# Mutations in a nanobody designed against a phosphopantetheine-binding protein

The nanobody covered a mostly helical surface on its target, a phosphopantetheine-binding protein from Actinomycetes. At the core of this surface were a serine and several leucine and aromatic side chains, bordered by acidic residues and arginines.

Target sequence, possibly one domain of the protein: MNAPPSTSEDRQLTVDALRRAVPGLVPEDLDDLADADPLRERLELDSLDFLAFAETLAATARVRIDETDYPDLATLGSCVAFLHRRRASTP

Starting nanobody: QVQLQESGGGLVQAGGSLRLSCAASGTIFSNNDMGWYRQAPGKEREFVAAISKDPRLRYADSVKGRFTISRDNAKNTVYLQMNSLKPEDTAVYYCAVFGEDDQDRFMYFYWGQGTQVTVSS

The two are predicted to dock like this:
């Protein structure tokens, strides 16, 4: 089955990276996350948690992420859009 | 605009110590977070240590117990005390400053120019 990347897939990759990088998160915190919710405020991430999240997302989604990309990773919706752009062009 | 100036790098024998400093200047710096990264030749830049505004400390596993990060908020300066240095610690060390705007988002991330640390066996 060779479907194009979807927002559901990109959403799951983002949620999985949060769970892996920030071990204190419980599934209920992630299940209630709306696309417009600011990740840092909603999940109480400090800057160190965010850096761990970005590194984990890059590894699991197999995309490059550097510091110029960080503004695009502020919400779940923006993460999904970012992954859609980067994964759609990745072999 | 933010300027970061690292100092304290150099050549040291294995087992030795160095202390890096990074002074920040420019248009920022209530509630900033600060950190150190390093890049060895032919490798990607990697995280070393960070200190948040709260403060919370984080270290890479490879440096835990040997390196200590600290900050002097009055001087806008972050320090990295590096003890028990190994040849594997040889790299250019970069200071980083990052923080949030009033809207509680990552708005900025700034790098220094780097300082060379060389650990001879």
């Amino acid at each position: 089955m060779n479907a194009p990347p979807s927002t559901s897939e990109d959403r799951q990759l983002t949620v999985d990276a949060l769970r892996r990088a920030v071990p204190g998160l419980v599934p209920e915190d992630l299940d209630d996350l709306a696309d417009a919710d600011p990740l840092r405020e909603r999940l109480e991430l400090d800057s160190l948690d965010f850096l761990a999240f970005a590194e984990t997302l890059a590894a699991t989604a197999r995309v490059r992420i550097d510091e110029t990309d960080y503004p695009d990773l502020a919400t779940l919706g923006s993460c999904v859009a970012f992954l859609h752009r980067r994964r759609a062009s990745t072999p | 605009q933010v300027q970061l100036q690292e100092s304290g790098g150099g050549l040291v024998q294995a087992g030795g110590s160095l202390r890096l400093s990074c002074a920040a200047s420019g248009t920022i710096f209530s509630n900033n977070d600060m950190g150190w990264y390093r890049q060895a030749p032919g490798k990607e830049r990697e995280f070393v240590a960070a200190i948040s505004k709260d403060p919370r400390l984080r270290y890479a596993d490879s440096v835990k117990g040997r390196f200590t990060i600290s900050r002097d908020n009055a001087k806008n300066t972050v320090y990295l005390q590096m003890n028990s240095l190994k040849p594997e610690d040889t790299a250019v060390y970069y200071c980083a400053v990052f923080g949030e705007d009033d809207q509680d988002r990552f708005m900025y991330f700034y790098w220094g120019q780097g300082t060379q640390v060389t650990v001879s066996s």

All structures and effects on binding were computed, and are presumably sensible estimates rather than measurements. Residues are numbered sequentially along each chain, not by an antibody scheme, and belong to the nanobody unless labelled as the target's.

In the starting model, the CDR2 loop lay against target Leu48 and its acidic neighbours, while CDR3 reached from target Arg40 to target Tyr70. Each design was made from and compared with the current lead, initially this starting nanobody.

## 1. Ser52 and Arg58

The first design had isoleucine in place of both Ser52 and Arg58 in CDR2. Both original residues rested against target Leu48, and Arg58 also met target Ala52. Predicted affinity decreased sharply. No reliable binding pose emerged; the branched, nonpolar side chains may have fitted poorly, but neither mutation could be blamed alone.

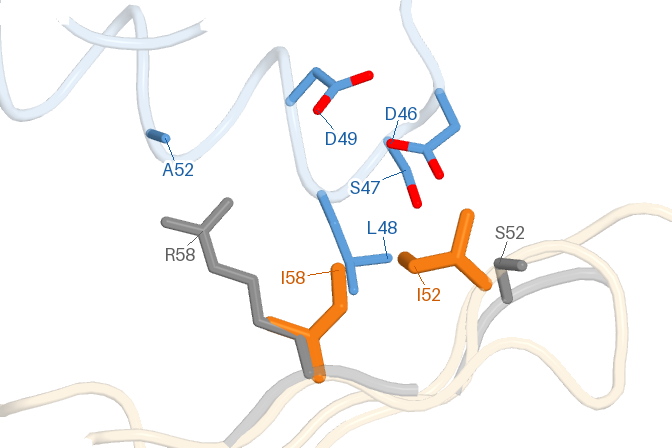
Isoleucine in place of Ser52 and Arg58, overlaid on the earlier pose, with old side chains gray, new ones orange, and target Asp46, Ser47, Leu48, Asp49 and Ala52 blue. Throughout, dashed lines are the polar contacts of just the one model drawn; the discussion ignores those that don't recur across predictions.

## 2. Leu57

Valine was put in place of Leu57, a CDR2 residue that only grazed target Leu48. Predicted affinity was essentially unchanged, and the mutation was not kept. Valine made the same marginal contact, suggesting a peripheral position. Elsewhere, Phe47 met target Leu51 and Met107 met target Tyr70, while Asp33 lost its hydrogen bond to target Ser47.

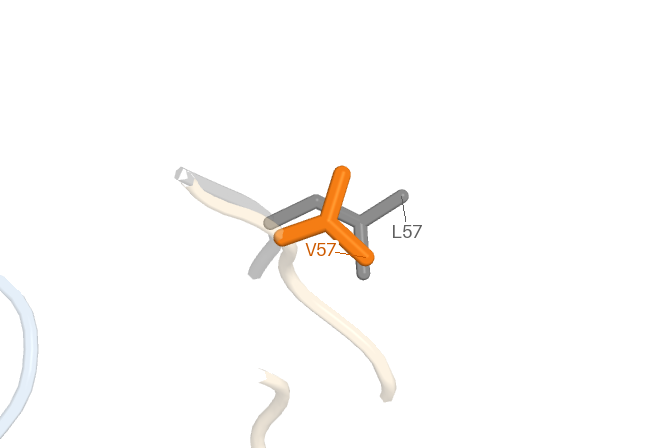
Valine in place of Leu57 in the new pose, with no target residue near enough to draw.

## 3. Met107

This design carried leucine in place of Met107, which sat in CDR3 without consistently touching the target. The predicted effect was positive, and it became the current lead. Leu107 nestled against target Arg40, Ser47 and Phe50, while Arg58 gained contact with target Glu55. Being less flexible than methionine, leucine probably settled more readily beside the aromatic ring.

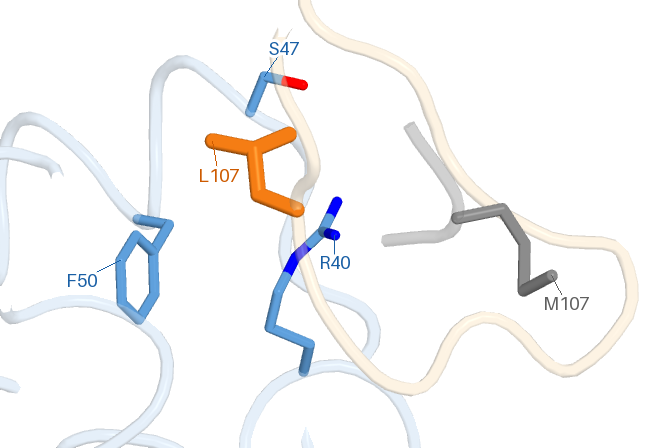
Leucine in place of Met107 in the new pose, with target Arg40, Ser47 and Phe50.

## 4. Asp54

Tyrosine was introduced in place of Asp54 in CDR2, whose negative charge lay close to that of target Asp46. The predicted effect was strongly negative, and the nanobody could not be placed with confidence. Removing an apparent repulsion might have been expected to help, so the contacts did not explain this result.

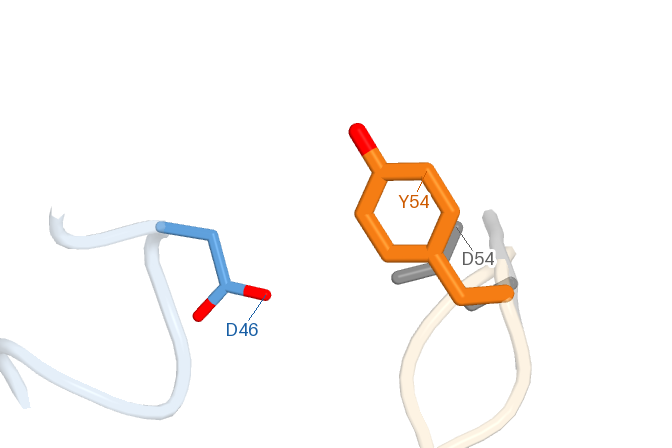
Tyrosine in place of Asp54, beside target Asp46.

## 5. Phe109

The next mutation put asparagine in place of Phe109, whose ring extended from CDR3 onto target Glu67 and Tyr70. A large decrease in predicted affinity followed. The pose was uncertain, but a small polar amide probably could not replace the ring's broad packing surface.

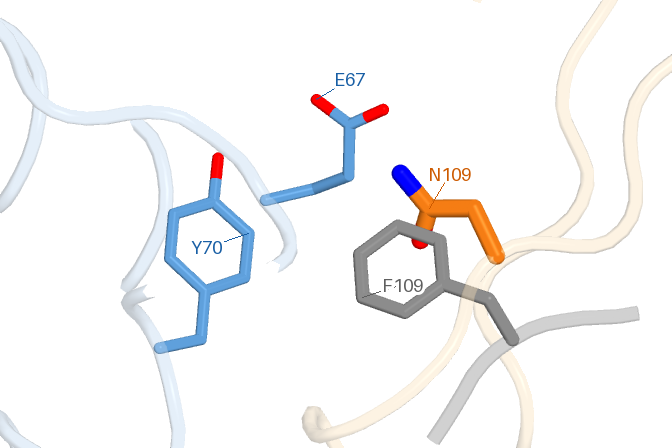
Asparagine in place of Phe109, with target Glu67 and Tyr70.

## 6. Asp104

Threonine was tried in place of Asp104 in CDR3, which only brushed target Arg40 and Glu41 in the current lead. Predicted affinity fell steeply, leaving no dependable pose. Such faint contacts offered little explanation, although the aspartate's salt bridge to target Arg40 in the starting model suggested a role for its charge.

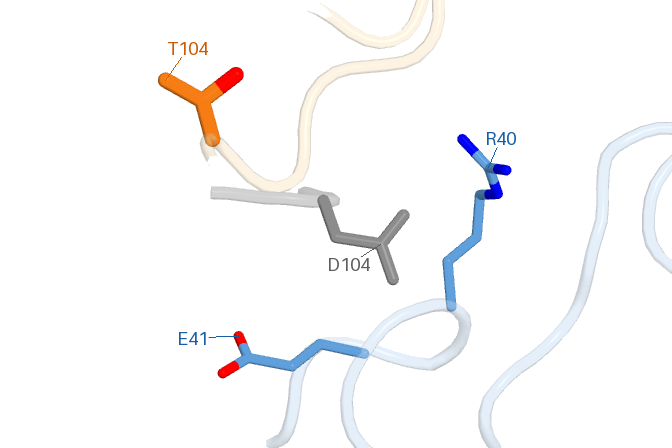
Threonine in place of Asp104, overlaid on the earlier pose with target Arg40 and Glu41.

## 7. Ile51

This design had proline in place of Ile51, a CDR2 residue scarcely touching target Leu48. The predicted effect was markedly negative, and the binding arrangement was unresolved. Proline restricts the backbone and lacks an amide hydrogen, so it may have distorted the strand entering the loop.

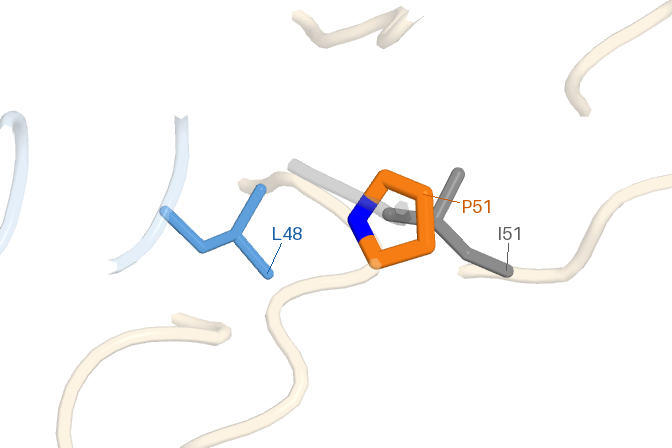
Proline in place of Ile51, overlaid on the earlier pose with target Leu48.

## 8. Arg56 and Asp104

Serine in place of Arg56 was combined with glutamate in place of Asp104. From CDR2, Arg56 formed salt bridges with target Asp46 and Asp49 and leaned on target Leu48; Asp104 lightly touched target Arg40 and Glu41. Predicted affinity decreased. Ser56 hardly reached target Asp46 and Leu48, and Glu104 only skimmed target Arg40. The lost salt bridges were a plausible cause, though the mutations were not separated.

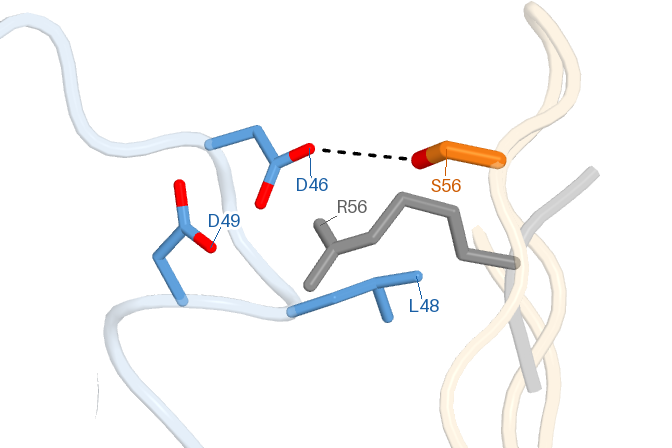
Serine in place of Arg56, with target Asp46, Leu48 and Asp49.

## 9. Phe109

Lysine was put in place of Phe109, the ring lying against target Glu67 and Tyr70. Predicted affinity decreased greatly, and no convincing pose was found. Lysine could in principle pair with the glutamate, but that apparently did not make up for the lost ring.

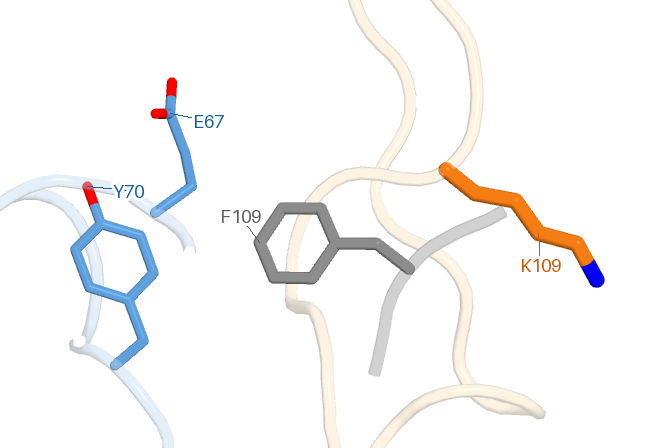
Lysine in place of Phe109, with target Glu67 and Tyr70.

## 10. Arg58

This design carried tyrosine in place of Arg58, which by then contacted target Leu48, Leu51, Ala52 and Glu55. Predicted affinity increased, and Tyr58 joined Leu107 in the current lead. The tyrosine lay against target Ala52 and Glu55 and hydrogen-bonded to target Thr56, so a flat ring with a polar tip seemed to suit this helix. Elsewhere, Phe47 gained packing with target Leu51 and Glu55. Asp33 formed a hydrogen bond to the backbone of target Leu48, while Ala50 and Ser52 lost their packing against that residue.

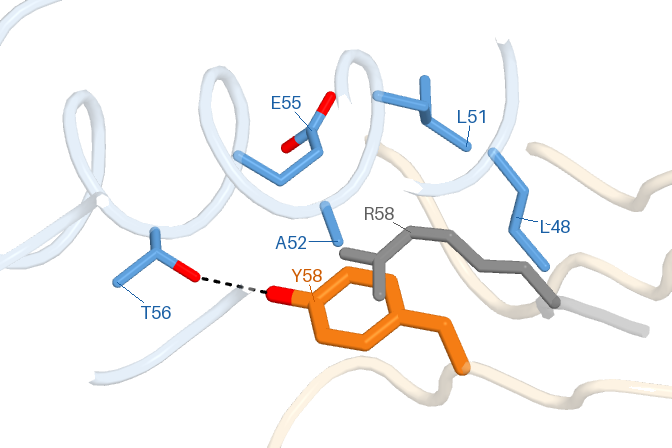
Tyrosine in place of Arg58, with target Leu48, Leu51, Ala52, Glu55 and Thr56.

## 11. Phe98 and Arg105

Tyrosine was introduced in place of both Phe98 and Arg105 in CDR3. Phe98 sat against target Ser47, Leu48 and Leu51, while Arg105 made a backbone hydrogen bond to target Arg40, with their positive charges close together. The pair had a strongly negative predicted effect. No trustworthy pose remained, and this design alone could not show which mutation was responsible.

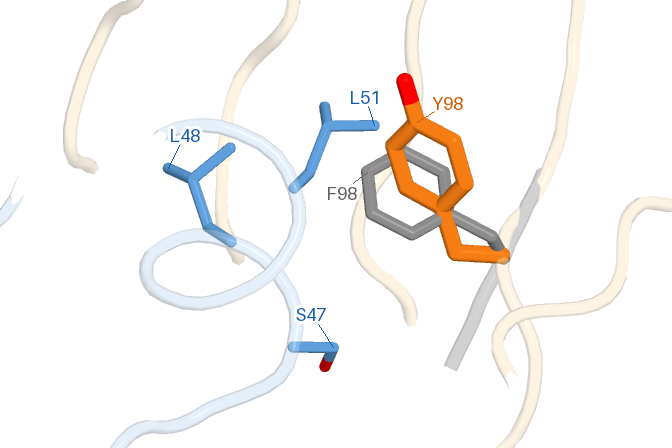
Tyrosine in place of Phe98, overlaid on the earlier pose with target Ser47, Leu48 and Leu51.

## 12. Ser52 and Glu100

Valine in place of Ser52 accompanied tyrosine in place of Glu100. Ser52 grazed target Leu48, and Glu100 in CDR3 formed a salt bridge with target Arg40. The predicted effect was negative. In a shifted pose, Val52 met target Leu48, and Tyr100 met target Arg40, Asp46 and Ser47. Asp104 took up a salt bridge to target Arg40, but Glu44 lost its bridge to target Arg64, and Asp33 its bond to target Leu48. The added packing perhaps failed to offset the lost polar contacts.

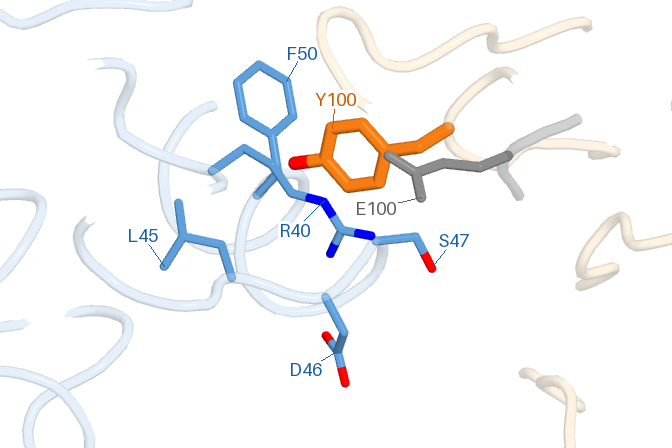
Tyrosine in place of Glu100, with target Arg40, Leu45, Asp46, Ser47 and Phe50.

## 13. Phe98

Tyrosine in place of Phe98 was next tried alone, adding a hydroxyl to the ring that touched target Ser47, Leu48 and Leu51. Predicted affinity dropped sharply, with no reliable pose. This mutation was therefore enough to account for design 11, possibly because a hydroxyl was costly to accommodate in the closely packed centre.

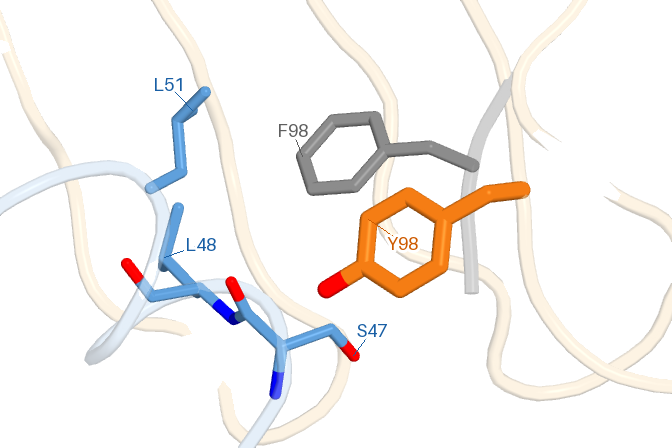
Tyrosine in place of Phe98, laid onto the earlier pose beside target Ser47, Leu48 and Leu51.

## 14. Gly99

Leucine was put in place of Gly99, a CDR3 residue in slight contact with target Ser47. The predicted effect was large and negative. Leu99 found no stable target contact. Packing around target Leu48 grew, but Asp33 lost its hydrogen bond there and Leu107 lost contact with target Arg40. Glycine may have permitted a loop shape that leucine could not.

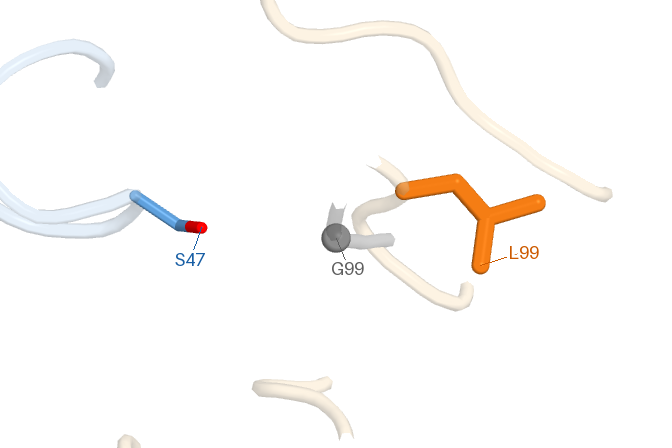
Leucine in place of Gly99, near target Ser47.

## 15. Tyr58 and Leu107

This design combined threonine in place of Tyr58 with isoleucine in place of Leu107. Tyr58 engaged target Ala52, Glu55 and Thr56, and Leu107 touched target Arg40, Ser47, Phe50 and Tyr70. Predicted affinity decreased substantially, and the pose was uncertain. Threonine's shorter reach, isoleucine's different branching, or both could have been responsible.

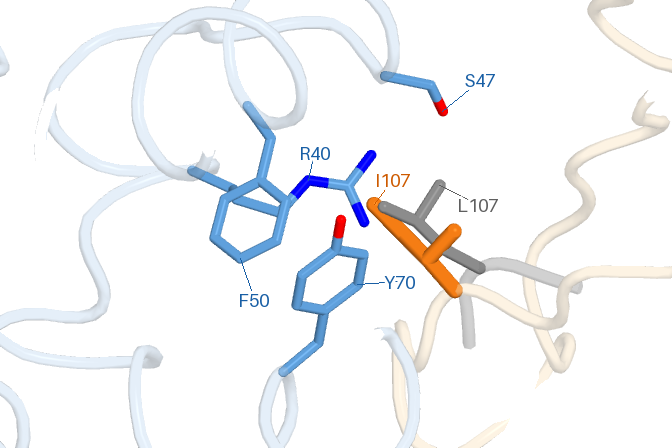
Isoleucine in place of Leu107, with target Arg40, Ser47, Phe50 and Tyr70.

## 16. Phe109

Tryptophan was tried in place of Phe109, which still rested on target Glu67 and Tyr70. The predicted effect was strongly negative, and no clear pose emerged. Together with the asparagine and lysine designs, this suggested that the site favored phenylalanine's particular size and shape, beyond aromatic character alone.

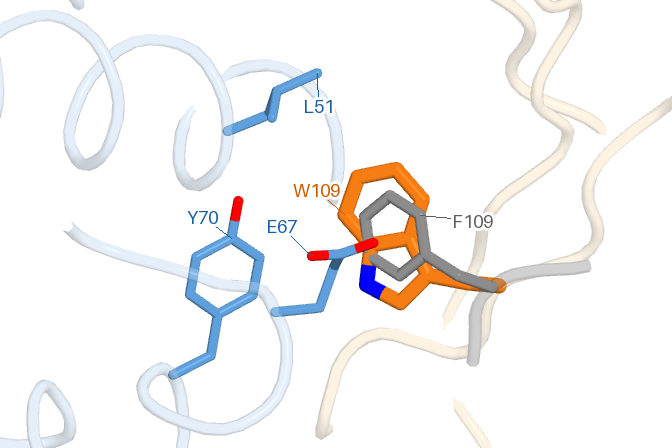
Tryptophan in place of Phe109, with target Leu51, Glu67 and Tyr70.

## 17. Leu107

Asparagine was introduced in place of Leu107, which lay against target Arg40, Ser47, Phe50 and Tyr70. There was a steep decrease in predicted affinity, and the complex could not be modelled confidently. Asparagine is near leucine in size but polar, so the loss of hydrophobic packing was the likely cause.

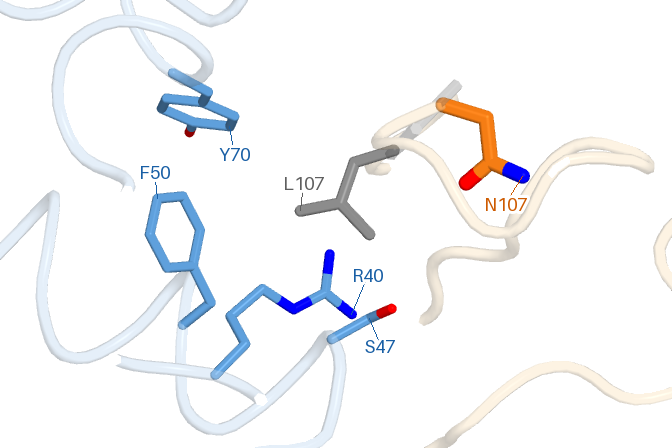
Asparagine in place of Leu107, with target Arg40, Ser47, Phe50 and Tyr70.

## 18. Asp33 and Ser52

Serine in place of Asp33 was paired with asparagine in place of Ser52. Asp33 in CDR1 hydrogen-bonded to target Ser47 and the backbone of target Leu48, a residue Ser52 only brushed. Predicted affinity increased, and both mutations entered the current lead. Ser33 kept the bond to target Ser47. Asn52 hydrogen-bonded to target Asp46 and pressed against target Leu48, which lost packing from Arg56 and Phe98. The new bond and the removal of a negative charge near an acidic patch may both have helped, but neither mutation was tested alone.

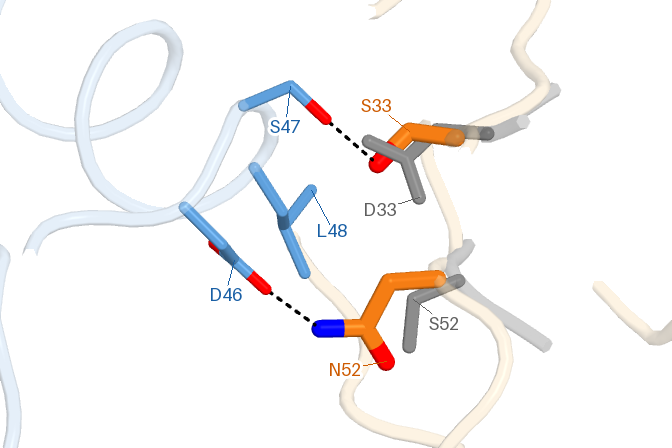
Serine in place of Asp33 and asparagine in place of Ser52, with target Asp46, Ser47 and Leu48.

## 19. Phe98 and Leu107

This design had tyrosine in place of Phe98 and glutamine in place of Leu107. Phe98 contacted target Ser47 and Leu51, and Leu107 contacted target Ser47, Phe50 and Tyr70. Predicted affinity decreased greatly. Tyr98 hydrogen-bonded to target Arg40 and touched target Ser47, Phe50, Leu51 and Tyr70, whereas Gln107 only grazed target Arg40 and Tyr70. Arg105 lost its backbone bond to target Arg40. Tyrosine thus reached some of leucine's former partners, but apparently could not substitute for the nonpolar pair.

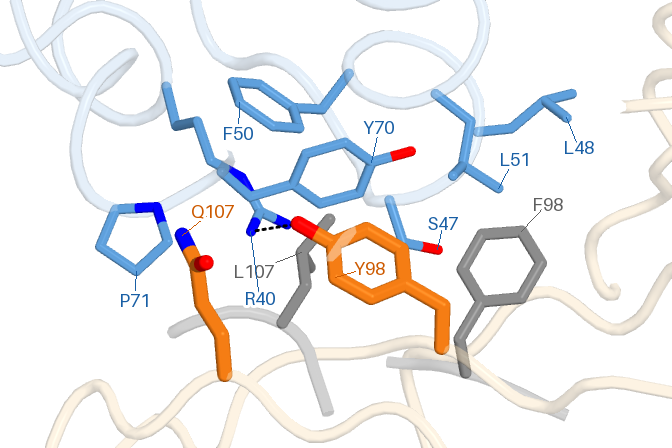
Tyrosine in place of Phe98 and glutamine in place of Leu107, with target residues including Arg40, Ser47, Phe50, Leu51 and Tyr70.

## The resulting interface

Design 18 was the best overall, with predicted affinity far above that of the starting nanobody and a confidently modelled interface. It carried Ser33, Asn52, Tyr58 and Leu107.

Final nanobody: QVQLQESGGGLVQAGGSLRLSCAASGTIFSNNSMGWYRQAPGKEREFVAAINKDPRLYYADSVKGRFTISRDNAKNTVYLQMNSLKPEDTAVYYCAVFGEDDQDRFLYFYWGQGTQVTVSS

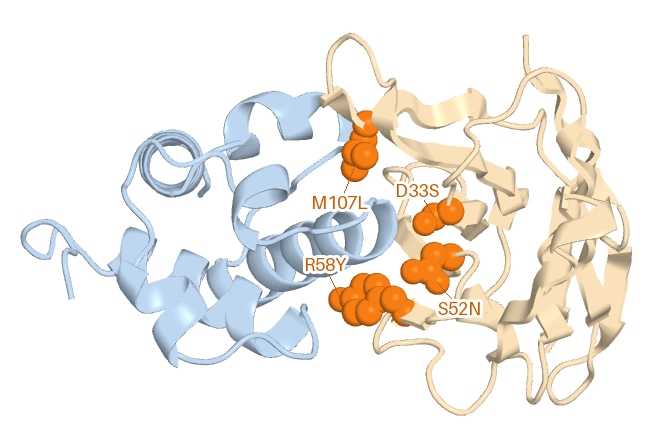
The final complex, with the target pale blue, the nanobody pale orange and the mutated side chains as orange spheres.

The predictions favored a closely fitted nonpolar centre in CDR3: Phe98 against target Ser47 and Leu51, Leu107 against target Phe50 and Tyr70, and Phe109 against target Leu51, Glu67 and Tyr70. Beside it, they favored tyrosine at position 58, lying along the helix and bonding to target Thr56. The small, neutral, polar pair Ser33 and Asn52 supplied hydrogen bonds to target Ser47 and Asp46. Complementary charges lined the edge, with Arg56 facing target Asp46 and Asp49, Glu100 facing target Arg40, and framework Glu44 and Arg45 facing target Arg64 and Glu67, respectively.

The predictions disfavored a hydroxyl on Phe98, polar amides at position 107, and polar, charged or larger replacements for Phe109. Designs that removed the Arg56 or Glu100 salt bridges also fared worse, although each carried a second mutation. Proline at 51, tyrosine at 54, leucine at 99 and threonine at 104 were all strongly disfavored, so a residue with faint or seemingly repulsive contacts was not necessarily free to change.